Designing a minibinder against a heavy-metal-associated domain

The target is a heavy-metal-associated domain-containing protein from Aeromonadales.

Target sequence: MKVRCDISGLDCPHCAAKLEGLLQKEFAGANLNFAMGSLVLDVNGDGDEEEIVAAAQKIADGFEDGISIELRD

Starting binder: SEVAKLVKKVAGAEEASEEAVEAARKLINRAKEMVKKGELSDKMIHRTVNAVKSLIRKAKKQGEKKAAKELIKLLNDFEDHVMAVQNS

Co-folded model of the target and the binder:
């Protein structure tokens, strides 16, 4: 399943690339685009989108303060 | 450019009317063409995405659920297109 998020608070493209790499280790897939402020997570099977976003937010919090990940619906 | 004019029209819309949604659809279609040709800068991609996100926020605030859902579909499609082009 795909979970589509708005992401803000990243400082630069290099920070975005590092966070993308961390997310790719914990999810089946992750695509983060800095210019668009967009994060798309691929998750195996079915799951609660709010819980998936919360897991991504926890990873982001461990990486850098001030990053916000919000479900786009 | 045509994309820049459409960005201004979408960003300037005060209501998530059918006209505003159609302008957003035209914007996304033109922006997708330019991305495929490598002719749309990151700055213009950012402006395109923000204009559509702004209209989504207005649609939700105004209770326009059908408009919000359609605009989200347009945005998701555009982002998938950009990511596919940049990752190919």
């Amino acid at each position: 399943m795909k979970v589509r998020c708005d992401i803000s608070g990243l400082d630069c493209p290099h920070c975005a690339a590092k966070l993308e790499g961390l997310l790719q280790k914990e999810f089946a897939g992750a695509n983060l685009n800095f210019a668009m402020g967009s994060l798309v997570l691929d998750v195996n099977g079915d799951g609660d989108e709010e819980e998936i976003v919360a897991a991504a937010q926890k990873i982001a919090d461990g990486f850098e303060d001030g990053i916000s990940i919000e479900l786009r619906d | 450019s045509e994309v820049a004019k459409l960005v201004k029209k979408v960003a300037g819309a005060e209501e998530a009317s059918e006209e505003a949604v159609e302008a957003a659809r035209k914007l996304i279609n033109r922006a997708k063409e330019m991305v495929k040709k490598g002719e749309l800068s990151d700055k213009m991609i950012h402006r395109t995405v923000n204009a559509v996100k702004s209209l989504i926020r207005k649609a939700k605030k105004q209770g326009e659920k059908k408009a919000a859902k359609e605009l989200i579909k347009l945005l998701n499609d555009f982002e998938d297109h950009v990511m596919a082009v940049q990752n190919s």

All structures and changes in binding here are computed predictions, with no measurement to confirm them.

1. Problem: Does D42N/L75A in the starting binder compromise recognition of the target? Solution: Yes, predicted recognition is severely compromised. Binder Asp42 originally rests against target Ala35, and binder Leu75 against target Arg72. The candidate removes a charge and shortens a nonpolar side chain, but it has no reliable bound structure to show which matters. The starting binder remains the current lead.

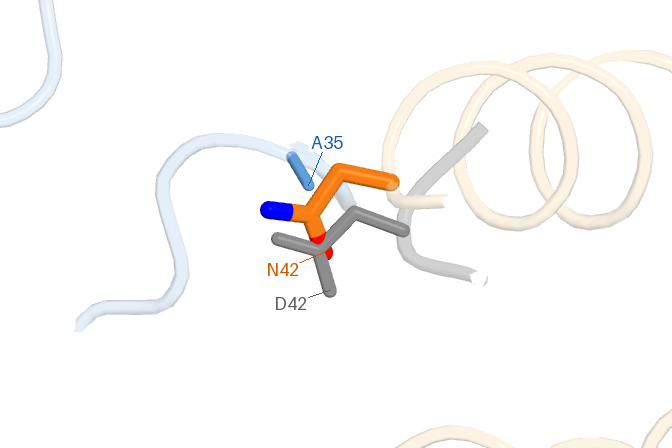
D42N beside target Ala35, with the old side chain gray, the new one orange and the target blue, as in all close-ups. The close-ups each come from a single predicted structure, whose polar contacts are dashed; a bond that most other predictions lack is treated as absent in the text.

2. Problem: What happens to binding when the binder carries D42F/E79F? Solution: Predicted binding deteriorates sharply. In the current lead, Asp42 touches target Ala35, while Glu79 lies against target Met36, hydrogen-bonds to Ser38 and forms a salt bridge with Arg72. Phenylalanine can make neither polar interaction, which may explain why no convincing complex emerges, though either replacement could be responsible.

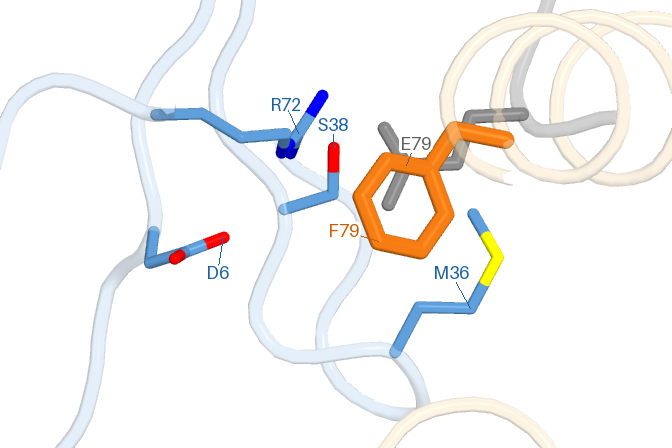
E79F among target Asp6, Met36, Ser38 and Arg72.

3. Problem: In which direction does L75V/D80K push binding? Solution: Steeply downward, by prediction. Valine has less reach than binder Leu75 toward target Arg72, and lysine reverses the charge that pairs binder Asp80 with target Arg4. Repulsion is a plausible cause, but the candidate's placement is too uncertain to confirm it.

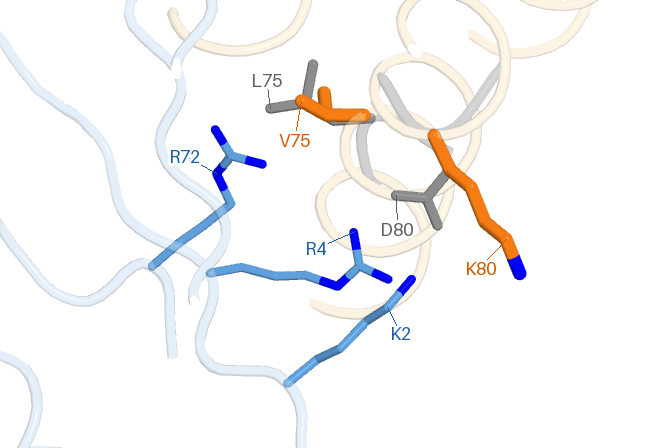
L75V/D80K overlaid on the earlier design's pose, with target Lys2, Arg4 and Arg72.

4. Problem: What verdict would you give K53R/N76V for binding the target? Solution: Unfavourable; modelled binding goes far down. Binder Lys53 pairs with target Asp6 and hydrogen-bonds to the backbone of Met36 and Gly37, while binder Asn76 touches target Arg4 and hydrogen-bonds to Arg72. The new contacts are unresolved. Arginine keeps the charge but may fit poorly, and valine's side chain cannot hydrogen-bond.

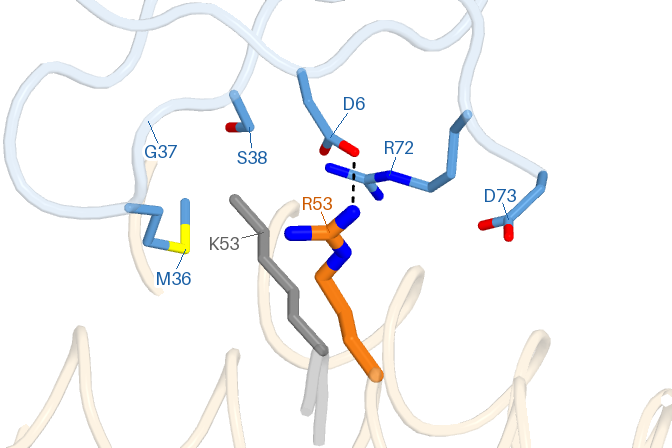
K53R with target Asp6, Met36, Gly37 and Arg72.

5. Problem: Say whether D80W/Q86S raises binding. Solution: It doesn't; it is predicted to lower it greatly. Tryptophan cannot reproduce binder Asp80's salt bridge with target Arg4, and serine may be too short to keep binder Gln86's hydrogen bond with target Asn33. Without a dependable model of the complex, the cause remains an inference.

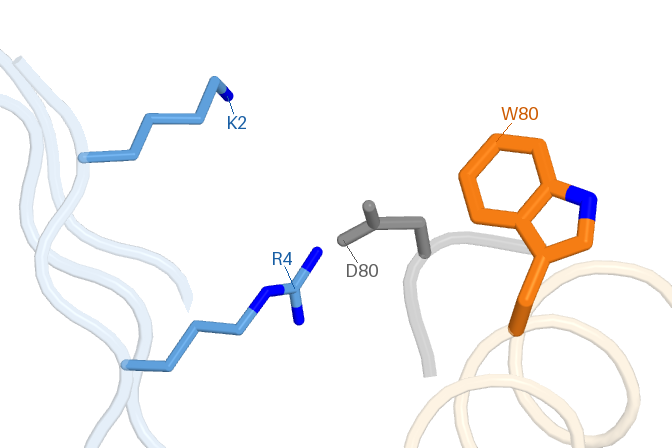
D80W near target Lys2 and Arg4.

6. Problem: Does K53Y/N87Y compromise recognition of the target? Solution: Yes, computed recognition suffers badly. Bulky rings replace binder Lys53, the charge partner of target Asp6, and binder Asn87, which hydrogen-bonds to target Asn31. The candidate finds no clear binding position, perhaps because these polar sites accommodate rings poorly.

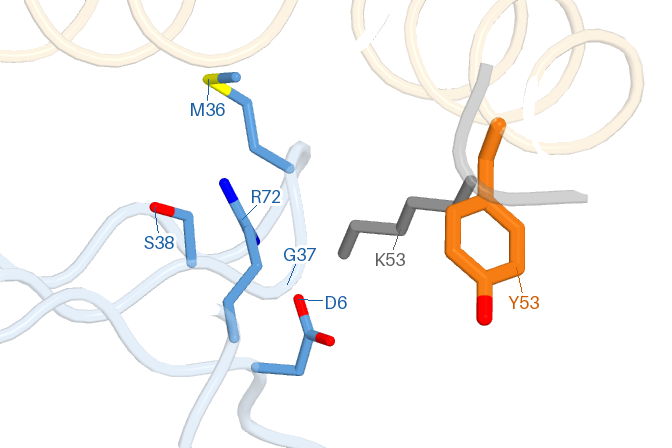
K53Y with target Asp6, Met36, Gly37 and Arg72.

7. Problem: What happens to binding when the binder carries L75E/E79W? Solution: It is expected to deteriorate greatly. Binder Leu75 and Glu79 both meet target Arg72, through packing and charge respectively. Moving the acid to position 75 apparently cannot compensate for a large ring at 79, although there is no trustworthy bound arrangement to inspect.

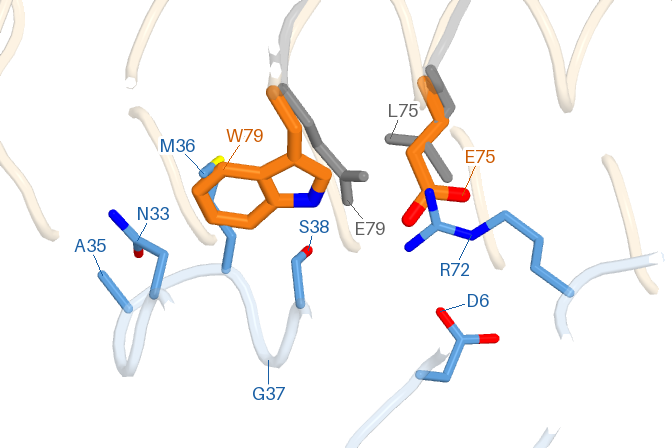
L75E/E79W overlaid on the earlier design's pose, with target Asp6, Met36, Ser38 and Arg72.

8. Problem: In which direction does N76D/Q86N push binding? Solution: Downward, in the prediction. Binder Asp76 still lies against target Arg4 and now forms salt bridges with Arg4 and Arg72. However, the shorter binder Asn86 only grazes target Asn33, where glutamine made a hydrogen bond. That loss may outweigh the new charge pairs, which often add little when exposed to water.

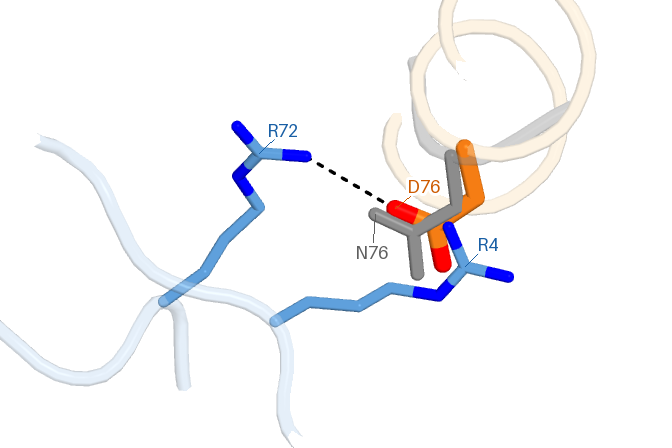
N76D with target Arg4 and Arg72.

9. Problem: What verdict would you give K53H/N76L? Solution: Unfavourable; predicted binding falls a long way. Histidine is shorter than binder Lys53 and mostly neutral, so it is probably a poor partner for target Asp6. Leucine cannot make binder Asn76's hydrogen bond to target Arg72. Where the new side chains settle is uncertain.

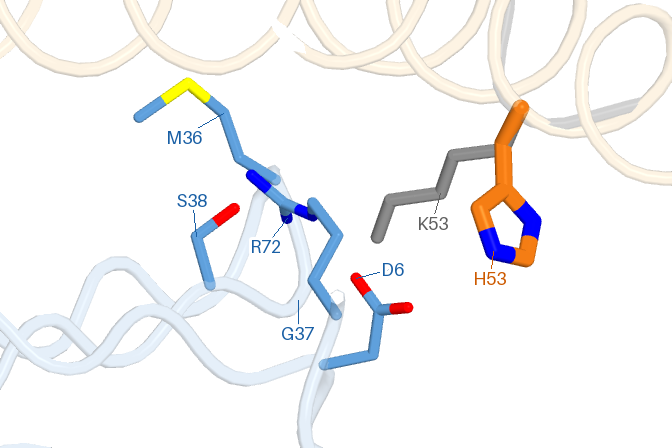
K53H overlaid on the earlier design's pose, with target Asp6, Met36, Gly37 and Arg72.

10. Problem: Say whether L75K/N76S raises binding. Solution: It doesn't; computed binding is much lower. Binder Leu75 and Asn76 both engage target Arg72. Lysine could repel that arginine and serine could fall short of it, but the candidate cannot be placed well enough to tell.

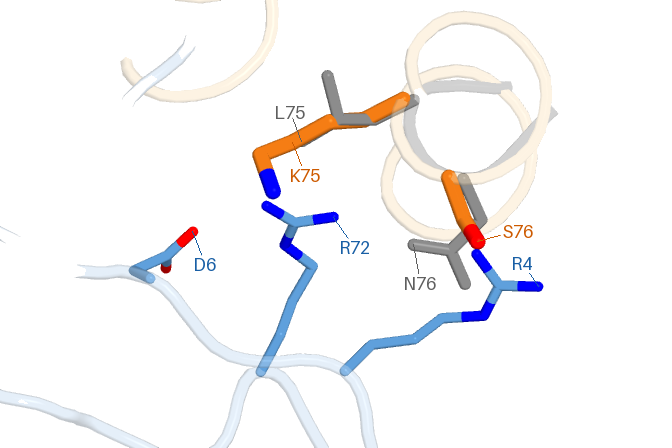
L75K/N76S overlaid on the earlier design's pose, with target Arg4, Asp6 and Arg72.

11. Problem: Does N76Y/D80S compromise recognition of the target? Solution: Yes, heavily, according to the prediction. Binder Asn76 and Asp80 both contact target Arg4. Tyrosine may crowd this site, while serine removes the complementary charge. No well-defined complex is available to separate these effects.

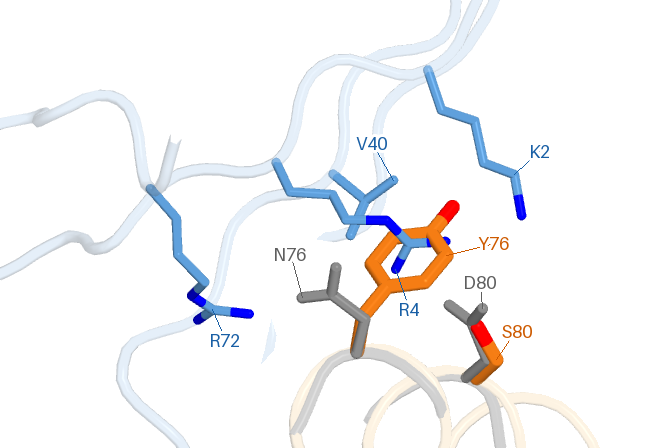
N76Y/D80S overlaid on the earlier design's pose, with target Lys2, Arg4, Val40 and Arg72.

12. Problem: What happens to binding when the binder carries I72V/D80N? Solution: Modelled binding deteriorates. Binder Ile72 sits against target Arg72 and Asp73, whereas valine only brushes Arg72. Binder Asn80 offers target Arg4 a hydrogen bond in place of the salt bridge, and binder Glu79 loses its packing against target Ser38. Even conservative replacements seem to loosen this surface.

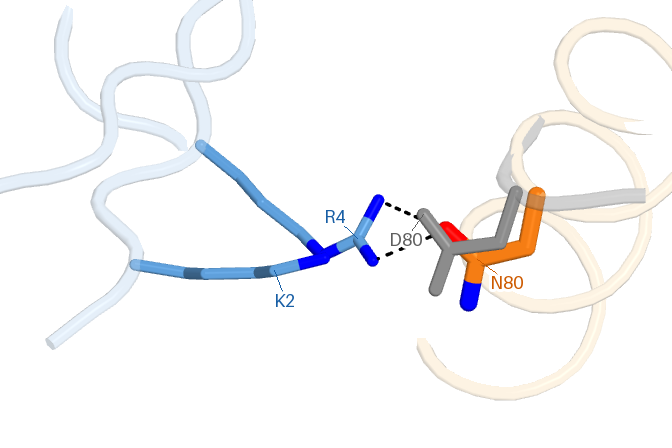
D80N near target Lys2 and Arg4.

13. Problem: In which direction does H46R/V49A push binding? Solution: Strongly upward, by prediction. Binder His46 hydrogen-bonds to the backbone of target Ala35; arginine instead reaches the backbone of Phe34 while lying against Ala35. Binder Ala49 keeps valine's contact with target Met36. Elsewhere, binder Leu75 gains contact with Met36 as binder Met83 loses it, and binder Asn76 adds a backbone hydrogen bond with target Arg4. Binder Lys53 now nestles against target Asp6, no longer close to the like-charged Arg72. The smaller alanine may let the helices seat better, but its effect cannot be separated from arginine's. This candidate becomes the current lead.

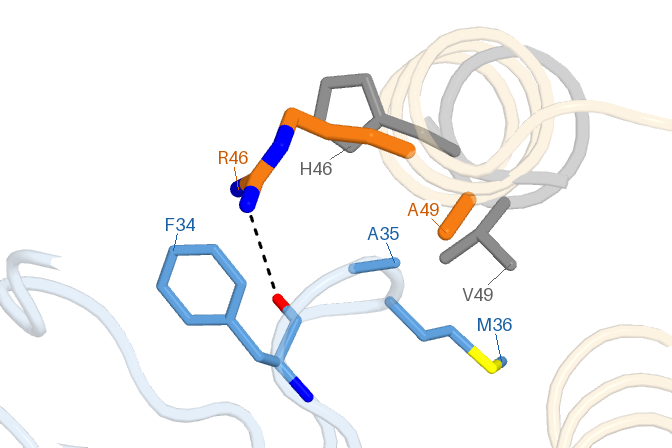
H46R/V49A with target Phe34, Ala35 and Met36.

14. Problem: What verdict would you give D42H/I45Y, added to the current lead? Solution: Unfavourable; expected binding drops sharply. Binder His42 keeps aspartate's contact with target Ala35, but binder Tyr45 scarcely meets target Met36, against which isoleucine fits. Binder Ile72, Leu75 and Glu79 lose their packing with target Asp73, Met36 and Val40 respectively, and binder Lys53 again approaches target Arg72. The larger rings may shift the whole binder.

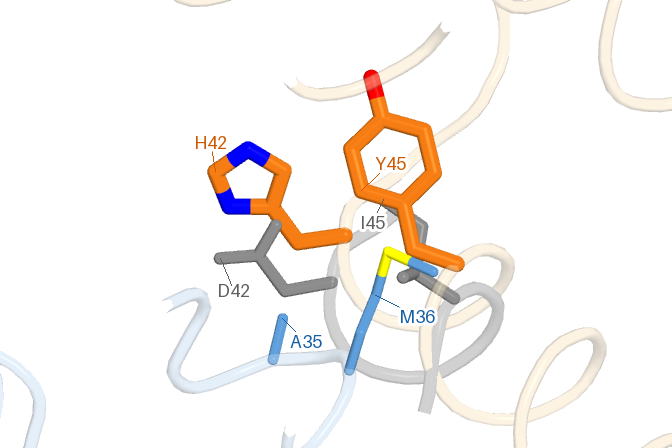
D42H/I45Y with target Ala35 and Met36.

15. Problem: Say whether R46L/A49L raises binding. Solution: It doesn't; it lowers predicted binding greatly. Leucine cannot make binder Arg46's hydrogen bond to the backbone of target Phe34, and at binder position 49 it may crowd target Met36. This fits a preference for a small residue there, though the candidate yields no credible complex and neither replacement is tested alone.

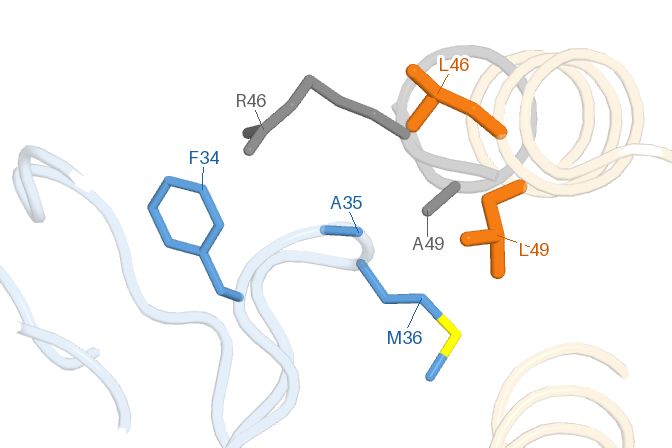
R46L/A49L with target Phe34, Ala35 and Met36.

16. Problem: Does L71A/H81V compromise recognition of the target? Solution: No, predicted recognition improves. Neither binder position touches the target consistently, before or after. Yet binder Val82 and Met83 gain contact with target Asn33, and binder Gln86 adds a hydrogen bond to the backbone of target Leu32, while Met83 leaves target Val40. The effect seems indirect, perhaps an adjustment of the binder's fourth helix; the contacts do not reveal its cause. This candidate becomes the current lead.

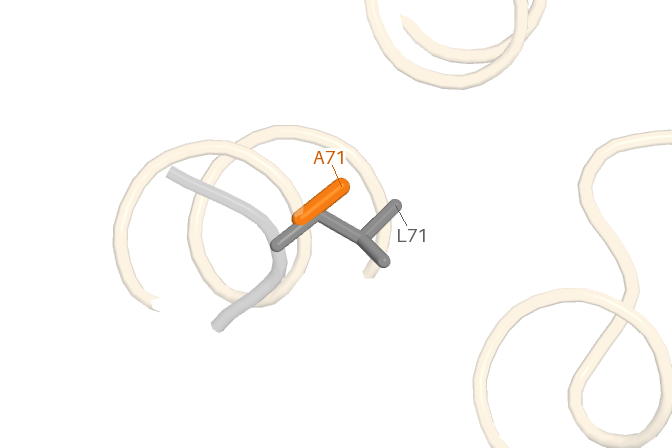
L71A, with no target residue near enough to draw.

The best design overall carries H46R/V49A/L71A/H81V and is predicted to bind far better than the start, with a confidently modelled interface.

Final binder: SEVAKLVKKVAGAEEASEEAVEAARKLINRAKEMVKKGELSDKMIRRTANAVKSLIRKAKKQGEKKAAKEAIKLLNDFEDVVMAVQNS

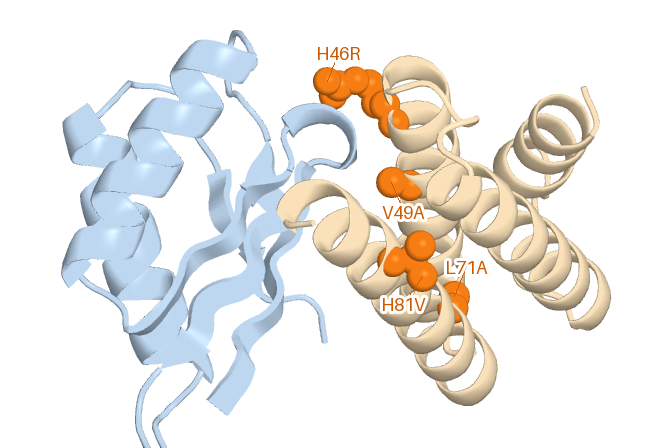
The whole final complex, with the target pale blue, the binder pale orange and side chains that differ from the start as orange spheres.

The predictions favour a binder whose third and fourth helices surround target Met36 with mostly nonpolar side chains: Ile45, a small Ala49, Leu75, Phe78 and Val82. Binder Asp42 and Arg46 cover neighbouring target Ala35. Arg46's hydrogen bond to target Phe34 is not evident in the final model, so it may be dispensable.

Around this patch, they favour complementary charges: binder Lys53 with target Asp6, binder Lys60 with target Asp73, binder Glu79 with target Arg4 and Arg72, and binder Asp80 with target Arg4. Amides of suitable length at binder Asn76, Gln86 and Asn87 hydrogen-bond to target Arg72, Asn33 and Asn31 respectively, while binder Ile72 and Met83 add packing.

Because every replacement comes paired with another, warnings about single positions are tentative. Even so, the predictions argue against introducing aromatic rings at contact positions, removing or reversing paired charges, charging or shrinking binder Leu75, and shortening binder Ile72 or Gln86. They favour keeping the polar network while adjusting the fit near target Ala35 and Met36, and exploring binder positions outside the contact surface, such as 71 and 81.